User: The target is a helix-turn-helix transcriptional regulator from Alphaproteobacteria.

Target sequence: MELTQELCKAARGLKQWSVKELAEASGLSVDTLRSFESGRTKRLSVGNQNAAVTAFEAAGIEFIPENGGGAGVRFSERGVDGQ

Starting nanobody, numbered sequentially: QVQLVESGGGLVQAGGSLRLSCAASGRTEDIYAMGWFRQAQGKEREFVATIRWRDDRTYYTNSVKGRFTISRDDATNTVYLQMNSLKPEDTAIYYCAALVPSRGLGSLGSRPTYYWGQGTQVTVSS

A model of the two together, with the target as the first chain:
């Protein structure tokens, strides 16, 4: 599953993270993430996609691939962040 | 907290191999993933490889697939990066990194934190 700019923005919205906070959690630079989310960079590299997804997953976010419907993002389970 | 000690960097000729090691200590039970990022002079730090602690799933950036292998030793909380077929483009400072989720009772809140090693230089001469 590809991490699109829309999925990335949606996941940040669920966590109420700024781009800076995602950068800190993912190890990516703020400029890389801003260029991606603004559309100046059409795609994160596979490695940078993995870094961003790993940060979100560690924070209790789950990405859903296409499976009869479009790709999405949600909280992974009740209580993951509230443990 | 988590402390990381990395080793194994150095100077090697193109086509050669190096193995990086990173031992984690402290509160290691909370680690979600460990791996490496690298930063070449004049470039932004980039993701290289990680291994997910729960199930050993590995992820690589495209430029190292087939050449680098990440692994870990559960008994010592150590991760390794075996770097084969090294190219001058692999020259960078390699940072060990551990991603630790926050386990607080915050309502919106845990933001996972990377803990970073000091970095080890890898230089690949042509």
């Amino acid at each position: 599953m590809e991490l699109t700019q829309e999925l990335c923005k949606a996941a940040r919205g669920l966590k109420q993270w700024s781009v800076k906070e995602l950068a800190e959690a993912s190890g990516l630079s703020v400029d890389t993430l801003r260029s991606f989310e603004s559309g100046r960079t059409k795609r994160l590299s596979v490695g940078n996609q993995n870094a961003a997804v790993t940060a979100f997953e560690a924070a209790g976010i789950e990405f859903i691939p296409e499976n009869g419907g479009g790709a999405g993002v949600r909280f992974s389970e009740r209580g993951v962040d509230g443990q | 907290q988590v402390q990381l000690v990395e080793s194994g960097g150095g100077l090697v000729q193109a086509g050669g191999s190096l193995r990086l090691s990173c031992a984690a200590s402290g509160r290691t039970e909370d680690i979600y993933a460990m791996g490496w990022f690298r930063q070449a002079q004049g470039k932004e730090r980039e993701f290289v490889a990680t291994i997910r602690w729960r199930d050993d799933r590995t992820y690589y950036t495209n430029s190292v697939k087939g050449r680098f292998t990440i692994s870990r030793d559960d008994a010592t909380n150590t991760v390794y990066l075996q770097m084969n077929s090294l190219k001058p483009e692999d020259t960078a400072i390699y940072y060990c990194a551990a991603l630790v989720p926050s386990r607080g009772l915050g309502s919106l809140g845990s933001r996972p934190t990377y803990y970073w090693g000091q970095g080890t230089q890898v230089t690949v001469s042509s």

Advisor: Every structure and effect described here comes from a computer prediction, and none is measured.

User: Do L99R and P112L, both in CDR3, make the binder stickier?

Advisor: No, it is predicted to be less sticky. L99 originally packs against the target's T54 and A58, and P112 against W17, A25, A58 and A59. The mutant has no reliable docked structure. This largely nonpolar patch may suit neither a charge nor a reshaped loop, but the two effects can't be separated.

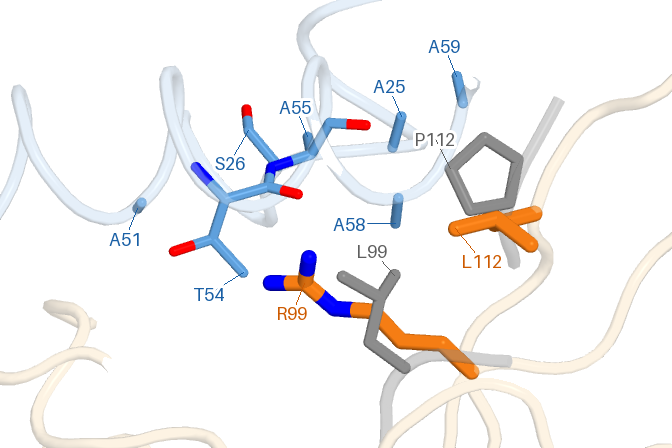
L99R and P112L near target A25, T54, A58 and A59, with old side chains gray, new ones orange and target residues blue. These views use one predicted model apiece and draw its polar contacts as dashes; the text follows the consensus of the predictions, so the two can differ.

User: True or false: T58E, in CDR2, changes binding very little.

Advisor: False; predicted binding improves. Neither threonine nor glutamate holds a steady contact with the target, so the interface offers no explanation. This mutant becomes the working design.

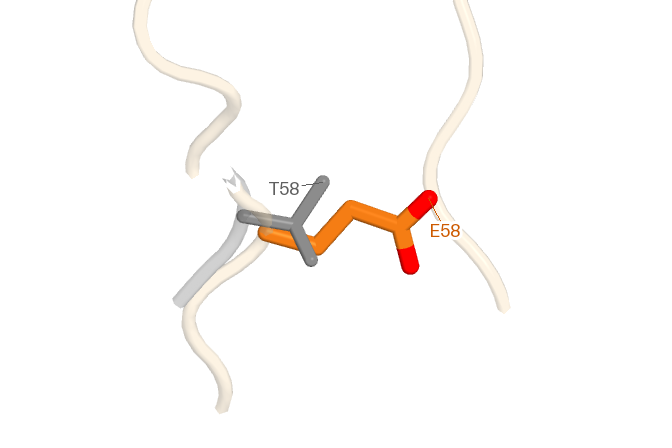
T58E, with no target residue close enough to draw.

User: Would I regret ordering P112F?

Advisor: Probably; predicted binding gets much worse, and the model cannot place the binder with confidence. Proline fits against the target's W17 and alanines while restricting the CDR3 backbone. Phenylalanine is also nonpolar, but may lack the shape or rigidity this spot favors.

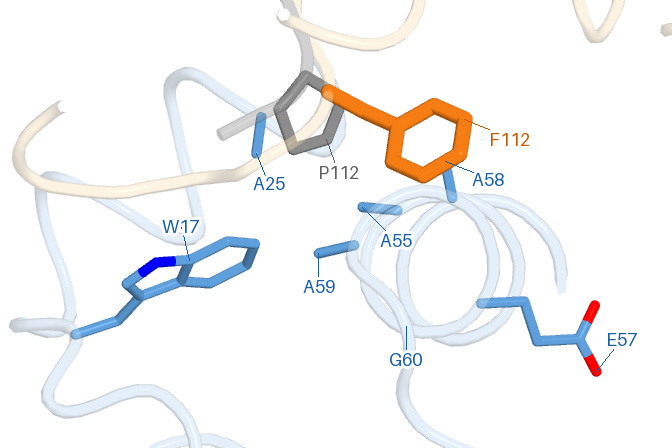
P112F laid onto the earlier design's pose, near target W17, A25, A58 and A59.

User: Does reverting with E58T, plus G106R in CDR3, make it stickier?

Advisor: No, the prediction is far less sticky, with no dependable pose. Neither binder residue touches the target steadily beforehand. Undoing the earlier gain probably hurts, and replacing a flexible glycine might also disturb the loop.

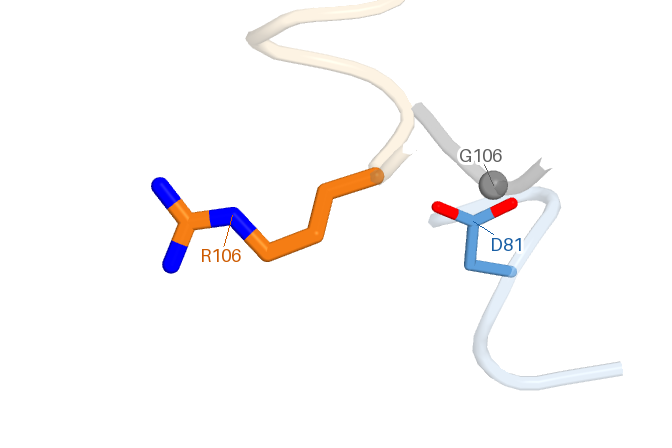
G106R near target D81.

User: True or false: Y59Q in CDR2, with L99Q, makes little difference.

Advisor: False; predicted binding deteriorates sharply, and the docking becomes uncertain. In the working design, Y59 rests on the target's N50, and L99 on T54 and A58. Both mutants that make position 99 polar fare poorly, suggesting a need for a hydrophobic side chain, though each carries a second substitution.

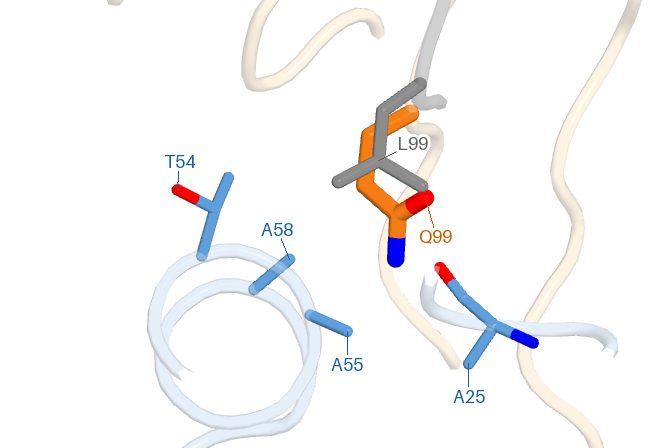
L99Q near target A25, T54, A55 and A58.

User: Would I regret E29F in CDR1 together with Y114M in CDR3?

Advisor: No, predicted binding improves greatly, and both join the working design. Binder position 29 has no steady contact before or after. Y114 lies across the target's A25, S26 and G27, where a helix ends, whereas M114 touches only S26. A flexible methionine may fit there more easily than a broad ring, but E29F could also contribute.

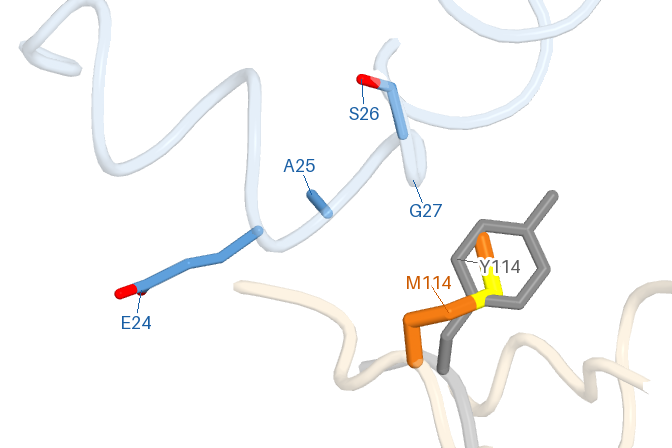
Y114M near target E24, A25, S26 and G27.

User: Do D30G in CDR1 and P101V in CDR3 make it stickier?

Advisor: Yes, stickier in the prediction, so both are kept. P101 only grazes the target's A58, while valine packs against it, plausibly extending the hydrophobic contact. Binder position 30 makes no lasting contact either way, though an indirect benefit remains possible.

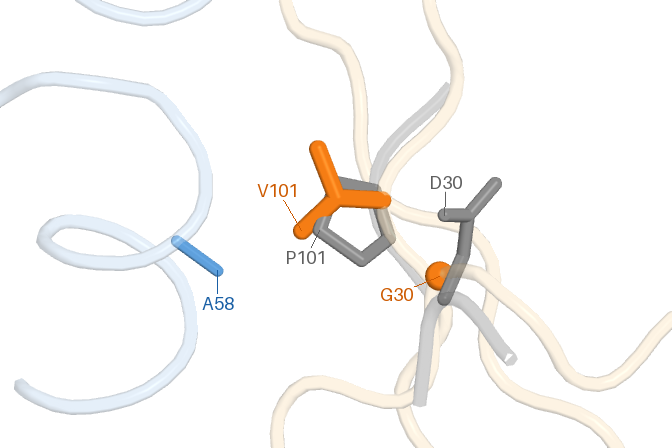
P101V and D30G, with target A58.

User: True or false: R111P in CDR3, with the reversion M114Y, hardly affects binding.

Advisor: False; predicted binding deteriorates greatly. R111 forms a salt bridge, here with the target's E24, while proline simply packs against W17 and E21. Tyrosine again covers the target's A25, S26 and G27, but the binder's L99 loses A58. The ring may shift the loop, or a proline next to P112 may strain it.

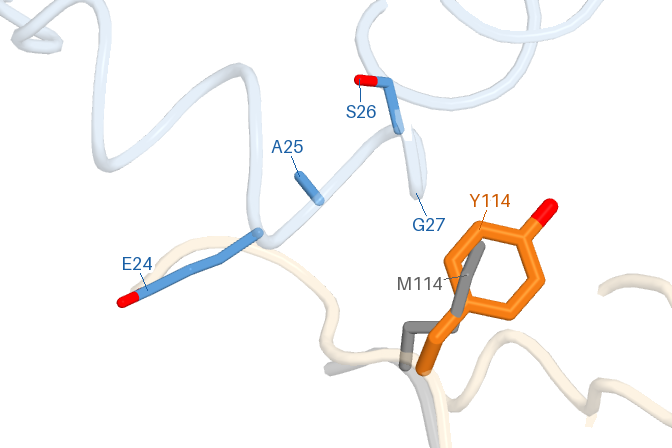
M114Y near target E24, A25, S26 and G27.

User: Would I regret Y32E in CDR1 with R103S in CDR3?

Advisor: Probably; predicted binding is far worse, and no convincing pose emerges. Y32 lies along the target helix at T54, E57 and A58, while R103 has no steady partner. Losing the ring and putting a negative charge near E57 is the likelier cause, although it isn't tested alone.

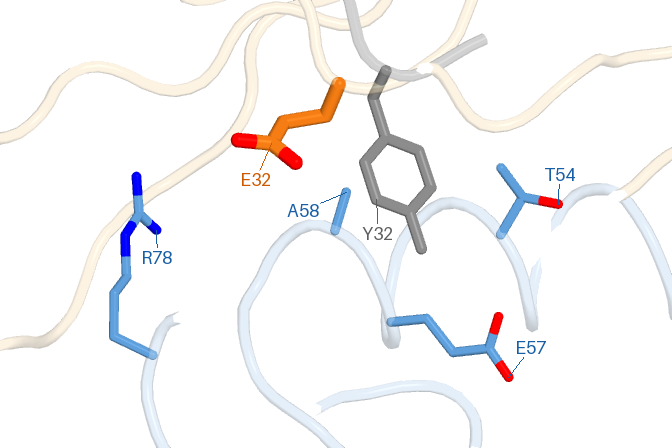
Y32E near target T54, E57, A58 and R78.

User: Does T50N, in CDR2, make it stickier?

Advisor: Yes, it is predicted to be stickier. Threonine only brushes the target's N50, whereas the new asparagine hydrogen-bonds to it. An amide reaches slightly farther and can both donate and accept hydrogen bonds, which probably explains the gain. The working design takes up T50N.

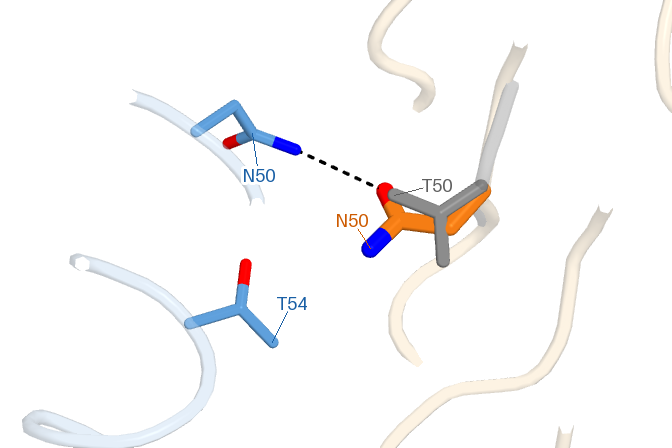
T50N near target N50 and T54.

User: True or false: Y59N changes binding very little.

Advisor: True, according to the prediction. Asparagine packs against the target's N50 as tyrosine does, so the ring seems dispensable. That points more suspicion at L99Q in the earlier Y59Q mutant. The working design keeps Y59.

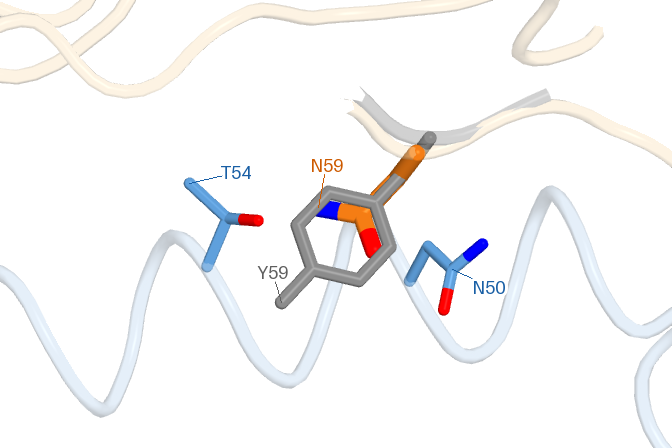
Y59N near target N50 and T54.

User: Would I regret S110A and R111L, both in CDR3?

Advisor: Not really; predicted binding is about unchanged. Position 110 holds no steady contact either way. Leucine gives up R111's packing against the target's W17 and E21 and its salt bridge with E21, so these appear to add little, perhaps because water competes for the charges. Neither substitution is kept.

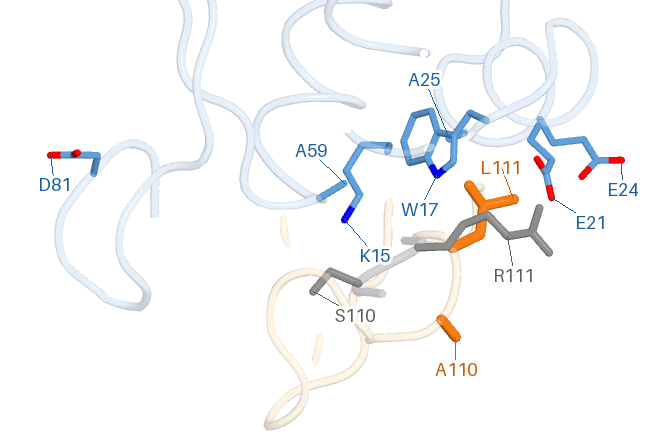
R111L and S110A near target W17, E21, E24 and A59.

User: Does S107D, in CDR3, make it stickier?

Advisor: No, about equally sticky in the prediction. Neither serine nor aspartate engages the target steadily, so the added charge probably sits in solvent. S107 stays.

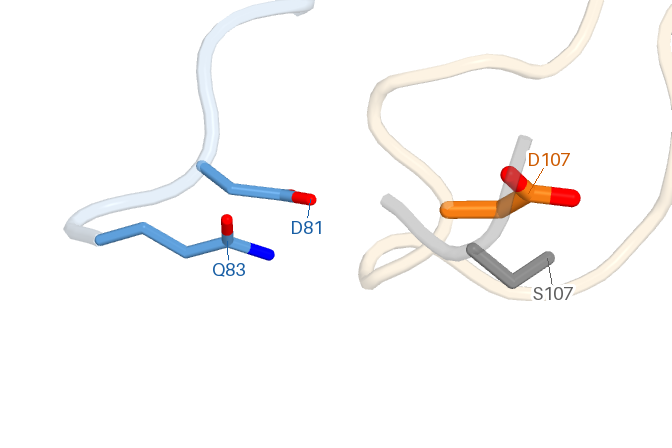
S107D near target D81 and Q83.

User: True or false: R111K with M114Y leaves binding much as it is.

Advisor: False; predicted binding deteriorates. Lysine keeps the packing on the target's W17 and E21, with a salt bridge to E24 instead of E21. Tyrosine regains A25 and G27, but the hydrogen bond between binder N50 and target N50 disappears, and L99 again loses A58. Since position 111 tolerates even leucine, M114Y is the likelier cause, perhaps by displacing better contacts.

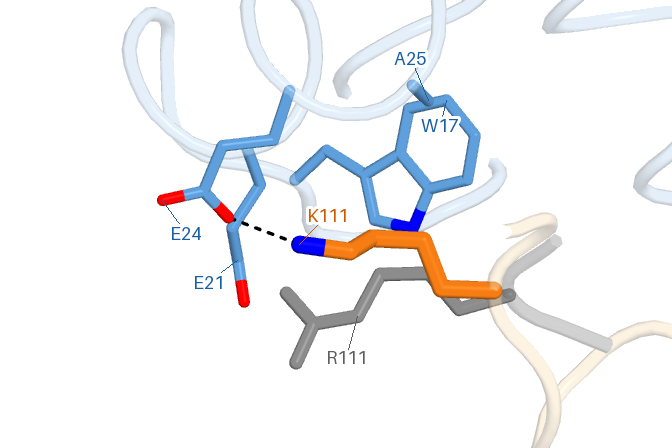
R111K near target W17, E21, E24 and A25.

User: Would I regret P112F in the current working design?

Advisor: Probably; predicted binding gets worse, though this time the binder docks. Phenylalanine keeps proline's contacts with the target's W17, A58 and A59 and adds K15. The binder's E44 gains a hydrogen bond to target T32, L99 reaches A25, and M114 forms a backbone hydrogen bond with E24. However, the bond between the two N50 residues breaks, V101 leaves A58, and R111 leaves W17. The larger ring seems to shift the interface at a net cost.

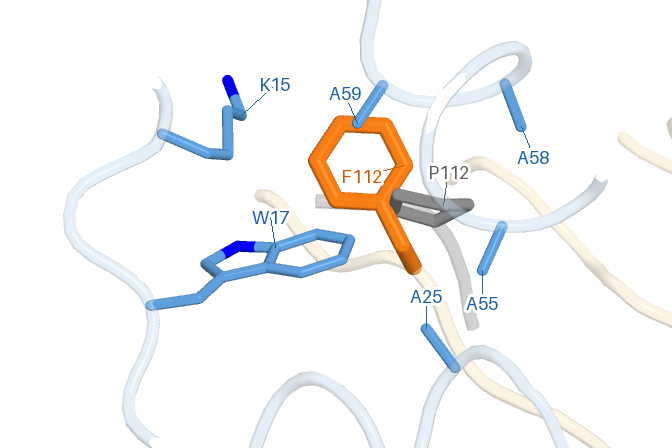
P112F near target K15, W17, A58 and A59.

User: Does R52P, in CDR2, make it stickier?

Advisor: No, it is predicted to be less sticky. R52 forms a salt bridge with the target's E57, and proline has no steady contact. The lost charge pair is a plausible cause, though proline could also distort CDR2.

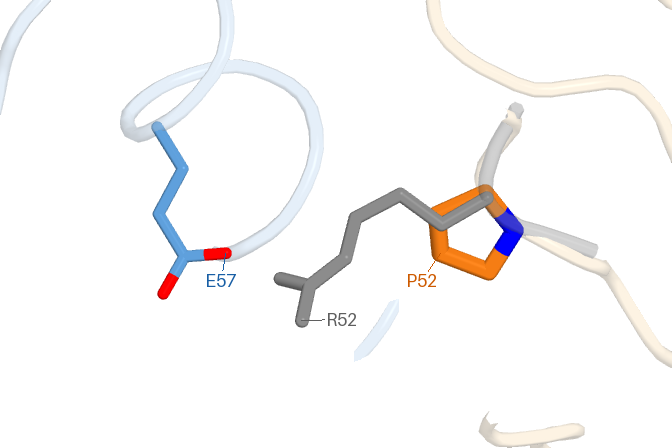
R52P near target E57.

User: True or false: S110L changes binding very little.

Advisor: True, as modelled. Serine has no steady partner, while leucine packs against the target's A59 and G79. Meanwhile, the binder's R111 stops packing on W17 and E21. These look like minor contacts traded at the edge, and S110 stays.

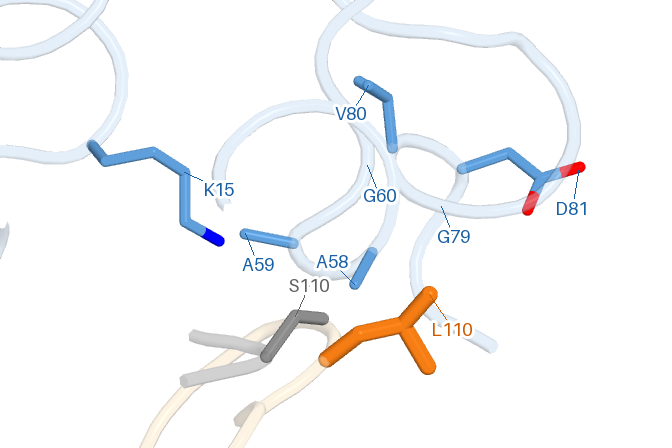
S110L near target K15, A59, G79 and D81.

User: Which design is best overall, and what does this target want?

Advisor: The best carries E29F, D30G, T50N, T58E, P101V and Y114M. It has a confidently modelled interface and is predicted to bind far better than the starting nanobody.

Final sequence: QVQLVESGGGLVQAGGSLRLSCAASGRTFGIYAMGWFRQAQGKEREFVANIRWRDDREYYTNSVKGRFTISRDDATNTVYLQMNSLKPEDTAIYYCAALVVSRGLGSLGSRPTMYWGQGTQVTVSS

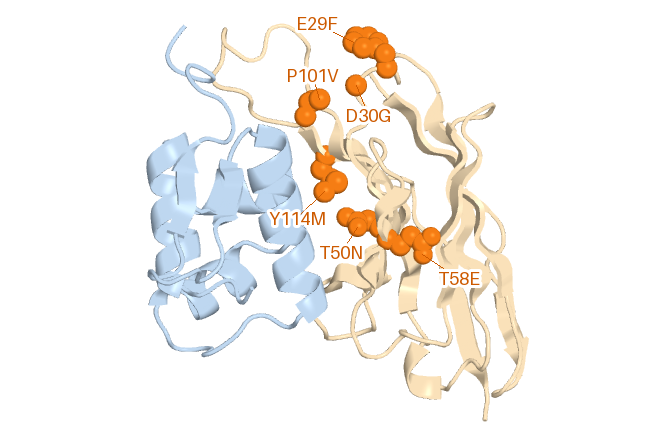
The final complex, with the target pale blue, the binder pale orange and side chains that differ from the start as orange spheres.

The predictions favor nonpolar cover over the target's T54, A58, A59 and W17, supplied by the binder's Y32, L99, V101 and compact P112. Alongside it, they favor asparagine at binder position 50 to hydrogen-bond with target N50, and arginine at 52 to pair with E57. Methionine appears preferable to tyrosine at 114, beside target S26, although that evidence comes from paired substitutions.

The binder's framework adds contacts that no mutant tests: F37, F47 and W116 cover the target's G27, G47 and A51, N62 touches V46, and E44 and R45 hydrogen-bond to S29 and the G27 backbone. E58 helps without a steady contact, and F29 and G30 may too. Binder positions 59, 107, 110 and 111 tolerate some change.

The predictions argue against a bulky residue at 112 and proline at 52 and, less certainly, against polar or charged residues at 99, glutamate at 32 and tyrosine at 114. They give no reward for extra contacts that displace the existing fit along the target helix from N50 to A59.